# Side-chain replacements in an antibody Fv against a DUF2218 protein

The target was a DUF2218 domain-containing protein from Actinomycetes.

Target sequence: MATDAPARYAKQLGSHLGRRLTVVNEDSATRILFDGGECRLVCGDNALHMYASGSSEEVLDRIEDVVGRHLERFGARAGLVVNWVR

Starting Fv, numbered sequentially along each chain: VH: QVQLQQSGAELMKPGASVKISCKATGYSSTYYFIAWVKQRPGHGLEWIGEIYFANGKINYNEKFKGKATFTADTSSNTAYMQLSSLTSEDSAVYYCARVGTFLEKDFYWGQGTTLTVSS VL: DIQMTQTTSSLSASLGDRVTISCRASQDVVGELNWYQQKPDGTVKLLIYYDKNLQSGVPSRFSGSGSGTDYSLTISNLEQEDIATYFCQQDYGNTDTFGGGTKLEIK

Co-folded model of the target and the binder:
């Protein structure tokens, strides 16, 4: 995810999802823990790197959809686009 | 299918306390919230709060802090709500509901528990 | 708290009609808005979650739309079984809140 504010979006996503999900803040990553998987958020140079894993392809698809939709909504004015690759 | 079975109707006097149960049956993990909702005629639906089944994390509506207390028993898949210091304003139908996280698509509601508080 | 307003408290329509029920939030809820149906017997079920996603088992004549603060539930081709009260609910904030409900009757 290309952005000039990767830390802001990682914090925003972690704060929002943390109402109902466990969010673990590590020195180099934010981990969002889902039932059967997780998403790691790593700030890069002008990008937010997102690493999703799941116990099944269905769980992985759901995690990617939830994370992507929220980040795109948070960054709608900036034209933020989330693309997943496998 | 997942079902939420609530305890039966209660008739209580002012000043008493009551505990309403909500048992989840069917396929279920512990990775969901049980929410509690109050419904009175003319007042619509009010969210009381929620409890995360796996670890007991609670989010209360501030309006109900001190009135409602949540607990959960993972071994029996049962959530409880205790209402204290009952008044006539507590007379209502109380629902429990399984609240999905962002990965869960289906929410299930209990049948409701009618509480009547009269002097 | 985020207030949810359904300005229409009751609505009367004919079988086969298309009806739209409106819901307004006091602040942007970013599409975290759900629609519930409560039948006259008290049974409650989820119709629409996350503003426009149809819950499994709900007929496709139900649809959700909107963004920001303004959301709508549309029922096309109204059927007798659609007699119910419809509530919107937001779960974006730390406290969930419901609209006051719109009672739908078939004339």
């Amino acid at each position: 995810m290309a952005t000039d504010a990767p830390a802001r979006y990682a914090k925003q996503l972690g704060s929002h999802l943390g109402r109902r999900l466990t969010v673990v803040n590590e020195d180099s990553a934010t981990r969002i823990l889902f039932d059967g998987g997780e998403c790691r958020l790593v700030c890069g140079d002008n990008a937010l790197h997102m690493y999703a894993s799941g116990s099944s392809e269905e769980v992985l698809d759901r995690i990617e959809d939830v994370v992507g939709r929220h980040l795109e909504r948070f960054g709608a004015r900036a034209g933020l686009v989330v693309n997943w690759v496998r | 299918q997942v079902q939420l079975q609530q305890s039966g109707a209660e008739l209580m006097k002012p000043g008493a306390s009551v505990k309403i149960s909500c048992k989840a049956t069917g396929y279920s993990s512990t990775y969901y919230f049980i929410a509690w909702v109050k419904q009175r005629p003319g007042h619509g639906l009010e969210w009381i709060g929620e409890i995360y089944f796996a670890n007991g994390k609670i989010n209360y509506n501030e309006k109900f802090k001190g009135k409602a207390t949540f607990t959960a028993d993972t071994s029996s898949n049962t959530a409880y709500m205790q209402l204290s210091s009952l008044t006539s304003e507590d007379s209502a139908v109380y629902y429990c509901a399984r609240v999905g996280t962002f990965l869960e698509k289906d929410f299930y509601w209990g049948q409701g528990t009618t509480l009547t508080v009269s002097s | 708290d985020i207030q949810m307003t359904q300005t229409t408290s009751s609505l009367s329509a004919s079988l086969g009609d298309r009806v739209t029920i409106s819901c307004r939030a006091s602040q942007d809820v970013v599409g975290e808005l759900n629609w519930y149906q409560q039948k006259p017997d008290g049974t409650v079920k989820l119709l629409i979650y996350y503003d426009k996603n149809l819950q499994s088992g709900v007929p496709s004549r139900f649809s959700g739309s909107g963004s920001g603060t303004d959301y709508s539930l549309t029922i096309s081709n109204l059927e007798q079984e659609d007699i119910a009260t419809y509530f919107c609910q937001q779960d974006y904030g730390n406290t969930d809140t419901f609209g006051g409900g719109t009672k739908l009757e078939i004339k």

All structures and binding outcomes described here were predicted by computation, and none was measured in an experiment.

## Light Val30Trp and Asp96Trp

Light Val30Trp in CDR-L1 and Asp96Trp in CDR-L3 together lowered predicted affinity. In the parent, light Val30 lay against target Arg73, and light Asp96 formed salt bridges with target Arg19 and Arg20. The mutant could not be placed reliably, so its contacts were unknown, but added bulk and lost charge pairing were both plausible costs.

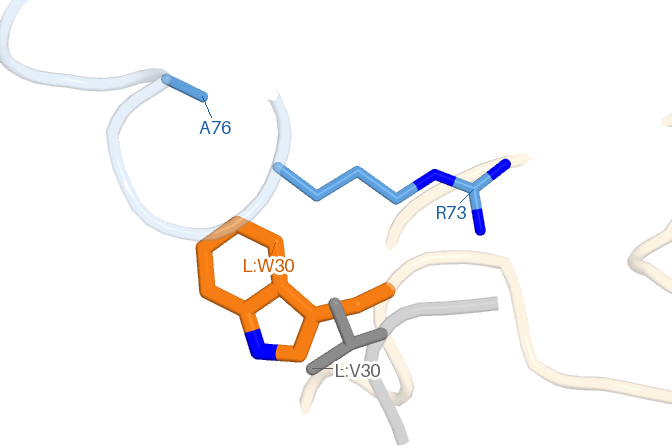
Light Val30Trp near target Arg73 and Ala76, with the old side chain gray, the new one orange and target residues blue. Throughout, dashed lines are the polar contacts of just the one model drawn; the text counts only contacts that most of the models share.

## Heavy Tyr31Trp and Lys105Gln

Heavy Tyr31Trp in CDR-H1 with Lys105Gln in CDR-H3 was predicted to be neutral, and the parent was retained. The tryptophan gave up the tyrosine's contact with target loop residue Asp35, while the glutamine only grazed target Arg62. Elsewhere, new packing on target Arg19 and His70 may have offset a lost hydrogen bond to Arg19.

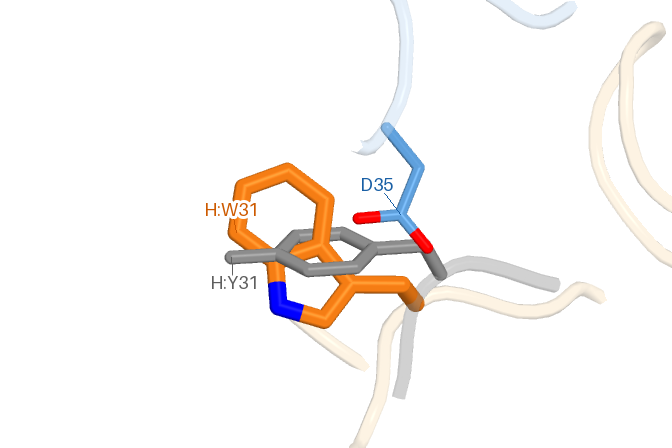
Heavy Tyr31Trp beside target Asp35.

## Light Asp91Glu

Light Asp91Glu in CDR-L3 left predicted affinity about the same and was not kept. Both acids formed a salt bridge with target Arg20 and a backbone hydrogen bond to target Arg19, so the site apparently accommodated the extra methylene group.

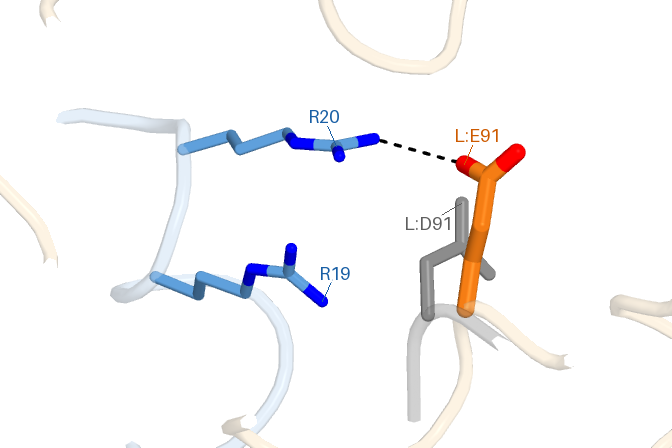
Light Asp91Glu with target Arg19 and Arg20.

## Heavy Gly100Gln and light Tyr50Glu

With heavy Gly100Gln in CDR-H3 and light Tyr50Glu in CDR-L2, the modelled interaction was essentially unchanged, and neither was adopted. Light Tyr50 had rested against target Arg69, whereas the glutamate paired with both Arg69 and Arg73. The glutamine found no lasting partner, and heavy Phe102 lost contact with target His70. These gains and losses may have cancelled.

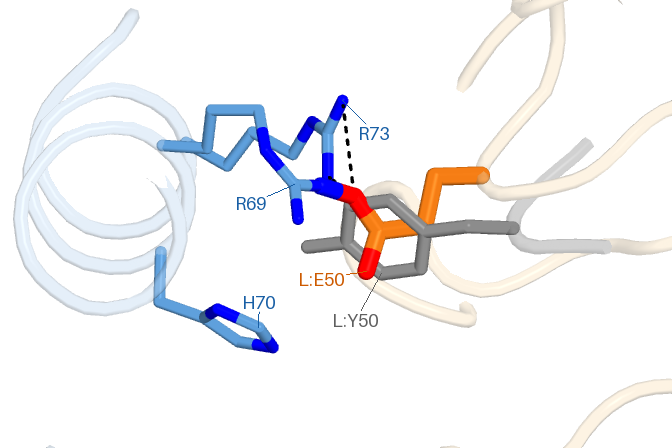
Light Tyr50Glu with target Arg69, His70 and Arg73.

## Heavy Phe102Ile and Phe107Thr

The CDR-H3 replacements heavy Phe102Ile and Phe107Thr were predicted to be beneficial, and this mutant became the parent. Heavy Phe102 had touched target Leu17, Leu21, Val66 and His70. The isoleucine settled against target Phe34 and Val66, while light Glu32 gained packing on His70. A smaller, branched hydrocarbon may have fitted this nonpolar patch better. Heavy position 107 made no persistent target contact in either form, although an indirect contribution remained possible.

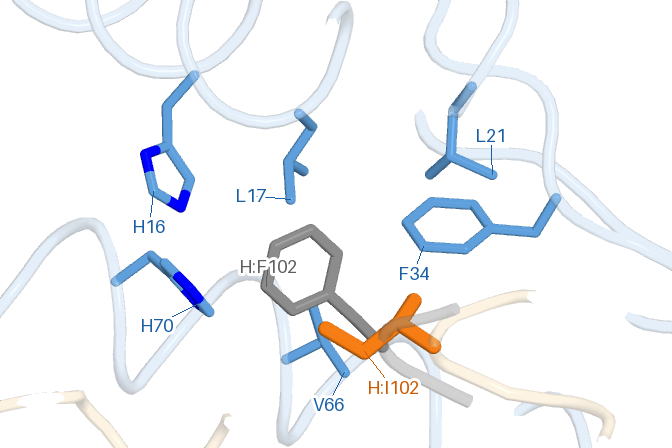
Heavy Phe102Ile among target His16, Leu17, Leu21, Phe34, Val66 and His70.

## Light Gly31Asn

Predicted affinity was lower after light Gly31Asn in CDR-L1. The glycine had only brushed target Arg69, and the asparagine added a hydrogen bond to target Arg73. However, Arg69 lost its packing with light Tyr50 and its salt bridge with light Asp51, suggesting that the new side chain disturbed more valuable neighbouring contacts.

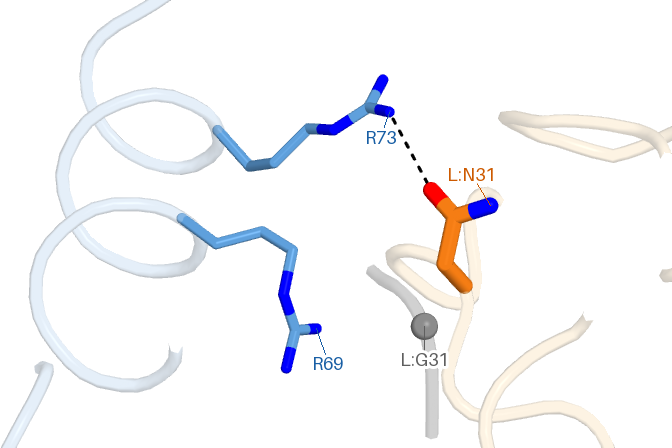
Light Gly31Asn near target Arg69 and Arg73.

## Heavy Ile102Glu and light Asp96Thr

The mutant carrying heavy Ile102Glu and light Asp96Thr was expected to be a weaker binder. The glutamate left target Phe34 and Val66 for Leu17 and Leu21, nonpolar surroundings that offer a charge little compensation for shedding water. The threonine exchanged salt bridges to target Arg19 and Arg20 for a glancing contact with Arg20. Either change could have outweighed the contacts gained elsewhere, including hydrogen bonds to Arg19.

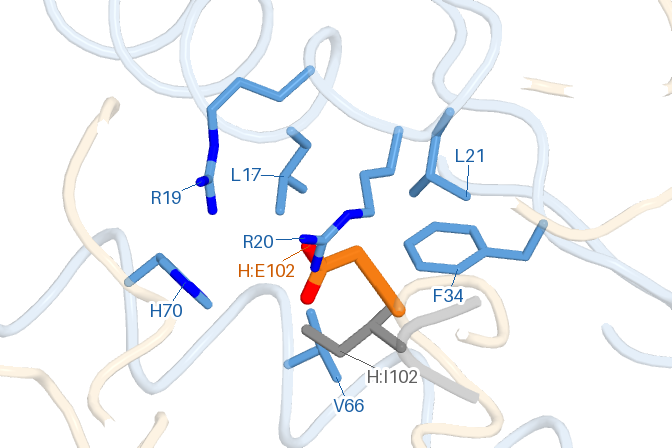
Heavy Ile102Glu with target residues including Leu17, Leu21, Phe34 and Val66.

## Light Tyr92Trp

Light Tyr92Trp in CDR-L3 was predicted to be deleterious. The tyrosine had leaned on target His16. The larger indole may not have fitted there, but the mutant yielded no dependable bound structure against which to check that idea.

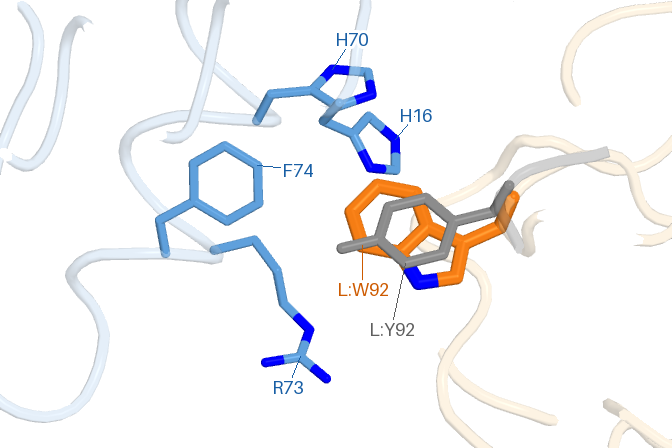
Light Tyr92Trp near target His16, His70, Arg73 and Phe74.

## Heavy Phe33Tyr

The modelled interaction became weaker with heavy Phe33Tyr in CDR-H1. The ring still lay against target Arg20, and the tyrosine added hydrogen bonds to the backbone of target Arg19 and Arg20. These contacts did not explain the decline, though desolvating a hydroxyl can cost more than its hydrogen bonds return.

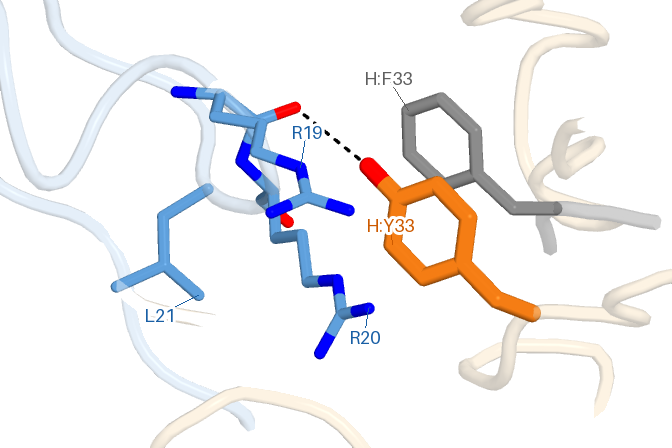
Heavy Phe33Tyr beside target Arg19, Arg20 and Leu21.

## Heavy Phe33Tyr and light Tyr50Arg

Combining heavy Phe33Tyr with light Tyr50Arg gave lower predicted affinity than the parent's. Heavy Tyr33 again bonded to the backbone of target Arg20. Light Tyr50 had covered target Val66, Arg69 and His70 and hydrogen-bonded to Arg69, whereas the arginine brought a like charge close to Arg69. Repulsion was plausible, but its share was uncertain because the heavy replacement was already unfavourable alone.

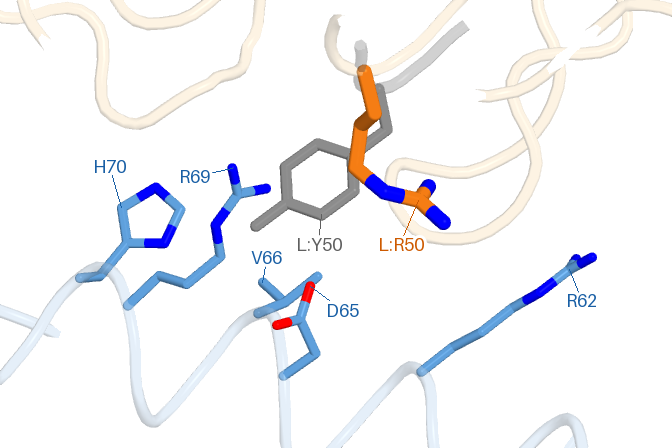
Light Tyr50Arg with target Arg62, Asp65, Val66, Arg69 and His70.

## Light Asn53Tyr

Light Asn53Tyr in CDR-L2 gave much higher predicted affinity and was carried forward. The asparagine had hydrogen-bonded to target Arg62. The tyrosine instead lay against Arg62 and hydrogen-bonded to target Asp65, a turn along the same helix. Light Lys52 also gained a salt bridge to Asp65, and heavy Ile102 and Leu103 reached target Leu21 and Val66, respectively. The long aromatic side chain seemed to seat the Fv more snugly, despite a lost salt bridge between heavy Glu50 and target Arg19.

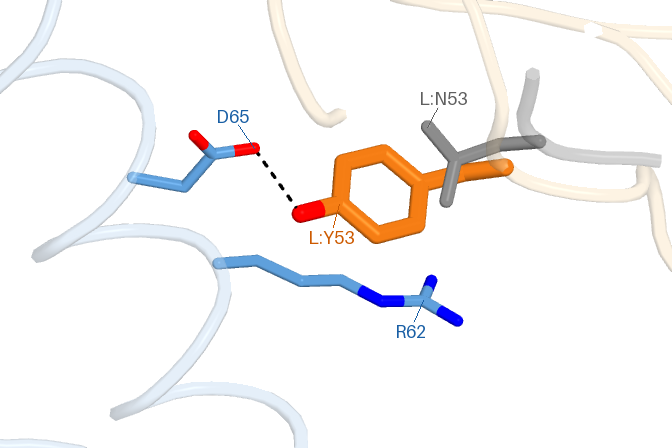
Light Asn53Tyr with target Arg62 and Asp65.

## Light Tyr50Glu and Thr95Glu

Against this new parent, light Tyr50Glu with Thr95Glu made the modelled interaction far weaker. Light Glu50 again paired with target Arg69 and Arg73, but the ring's packing on Val66, Arg69 and His70 was gone. Light Glu95, in CDR-L3, scarcely reached target Arg19. The Fv shifted, and light Asp28 lost its salt bridge to Arg73. The new ion pairs may have been a poor substitute for broad aromatic contact, although neither replacement was tested alone.

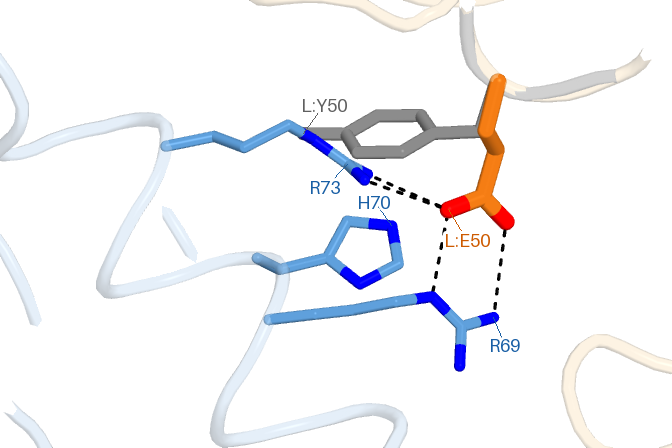
Light Tyr50Glu near target Arg69, His70 and Arg73, with the parent superimposed on the new pose.

## Light Asn94Tyr

Light Asn94Tyr in CDR-L3 was predicted to be neutral, so the parent stood. A marginal contact with target Arg19 became a backbone hydrogen bond, which made no evident use of the new ring.

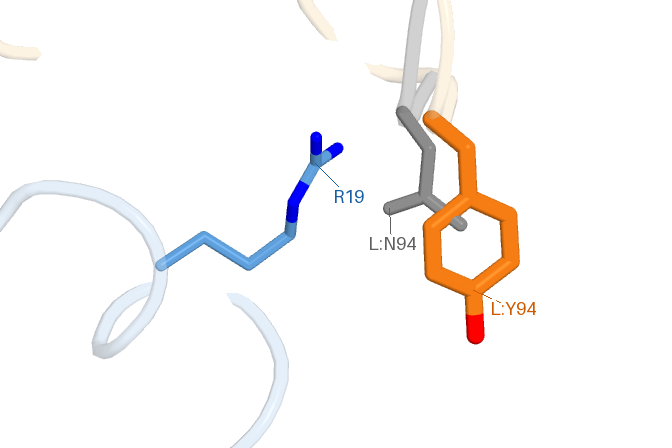
Light Asn94Tyr beside target Arg19.

## Light Gly31Arg

A far weaker binder was expected from light Gly31Arg. The glycine had sat at the edge of target Arg69, and the mutant's position on the target was uncertain. Since asparagine had also been unfavourable here, the loop probably needed glycine's small size or backbone freedom, with charge repulsion perhaps adding to the penalty.

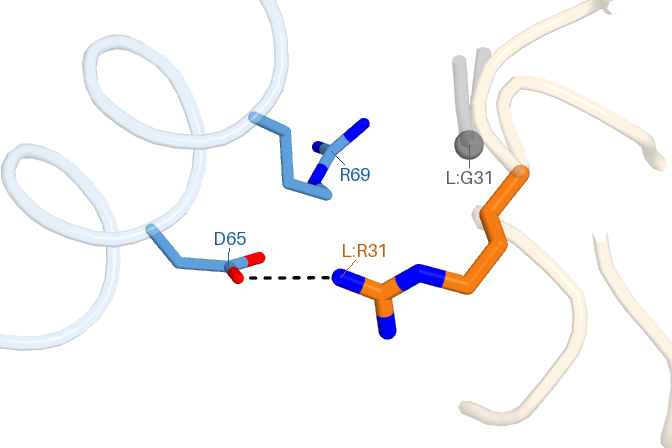
Light Gly31Arg near target Asp65 and Arg69.

## Heavy Ile58Thr and light Val30Ala

Predicted affinity was higher with heavy Ile58Thr and light Val30Ala, and both entered the parent. The alanine kept the valine's contacts with target His70 and Arg73 but released Arg69. Light Gln27 and the backbone of light Asp28 gained hydrogen bonds to Arg73, as though the smaller residue let CDR-L1 approach more closely. Heavy position 58, in CDR-H2, had no stable target contact before or after. Nearby heavy Glu50 nevertheless regained its salt bridge to target Arg19, so either replacement could have contributed.

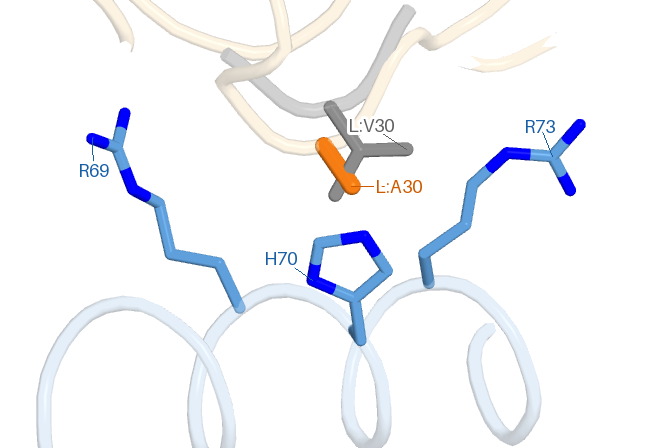
Light Val30Ala with target Arg69, His70 and Arg73.

## Heavy Thr101Ile and Lys105Pro

Heavy Thr101Ile and Lys105Pro, both in CDR-H3, were together predicted to be strongly deleterious. The isoleucine touched target Arg20 and Leu21 as the threonine had, and the proline lost only a faint contact with target Arg62. Heavy Ile102, however, parted from target Phe34. Proline may have distorted the loop, but the contacts alone did not account for so large a decline.

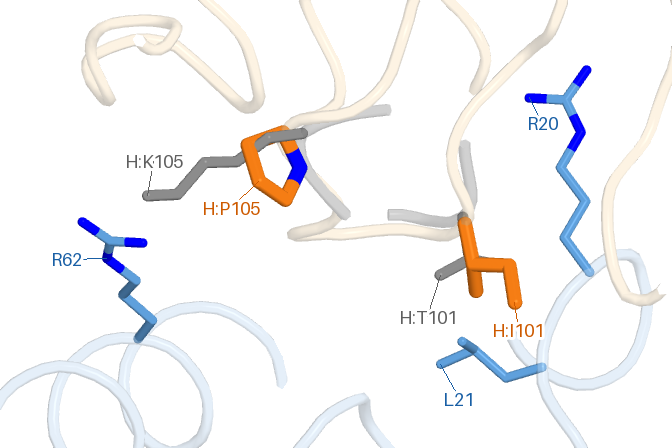
Heavy Thr101Ile and Lys105Pro with target Arg20, Leu21 and Arg62.

## The accumulated replacements

The best design carried heavy Ile58Thr, Phe102Ile and Phe107Thr with light Val30Ala and Asn53Tyr. Its interface was modelled with confidence, and its predicted affinity was far higher than that of the starting Fv.

Final sequence: VH: QVQLQQSGAELMKPGASVKISCKATGYSSTYYFIAWVKQRPGHGLEWIGEIYFANGKTNYNEKFKGKATFTADTSSNTAYMQLSSLTSEDSAVYYCARVGTILEKDTYWGQGTTLTVSS VL: DIQMTQTTSSLSASLGDRVTISCRASQDVAGELNWYQQKPDGTVKLLIYYDKYLQSGVPSRFSGSGSGTDYSLTISNLEQEDIATYFCQQDYGNTDTFGGGTKLEIK

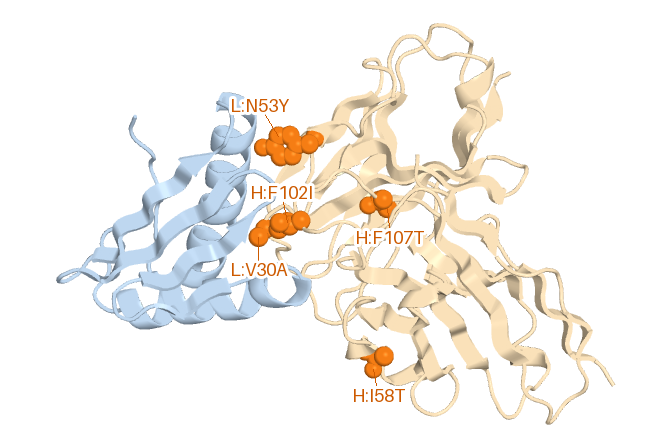
The final complex, with the target pale blue, the binder pale orange and side chains that differ from the start as orange spheres.

## What the target asked of a binder

The predictions favoured aliphatic side chains at heavy 102 and 103 against the nonpolar patch of target Leu21, Phe34, Ile63 and Val66. Beside it, the acids heavy Glu50, light Asp91 and light Asp96 met the target's Arg19–Arg20 pair, with glutamate also tolerated at light 91. Along the target helix from Arg62 to Arg73, the preferred arrangement had tyrosines at light 50 and 53, the latter giving the clearest single gain, and small residues at light 30 and 31. Light Glu32 and Tyr92 engaged target His16 and His70.

The models disfavoured replacing light Gly31, enlarging light Tyr92 and adding a hydroxyl to heavy Phe33. Less certainly, because the evidence came from paired replacements, they argued against charge at heavy 102 or light 50, loss of the acid at light 96, and proline at heavy 105. An added hydrogen bond or salt bridge was not enough by itself, and the predictions favoured close fit that preserved the surrounding contacts.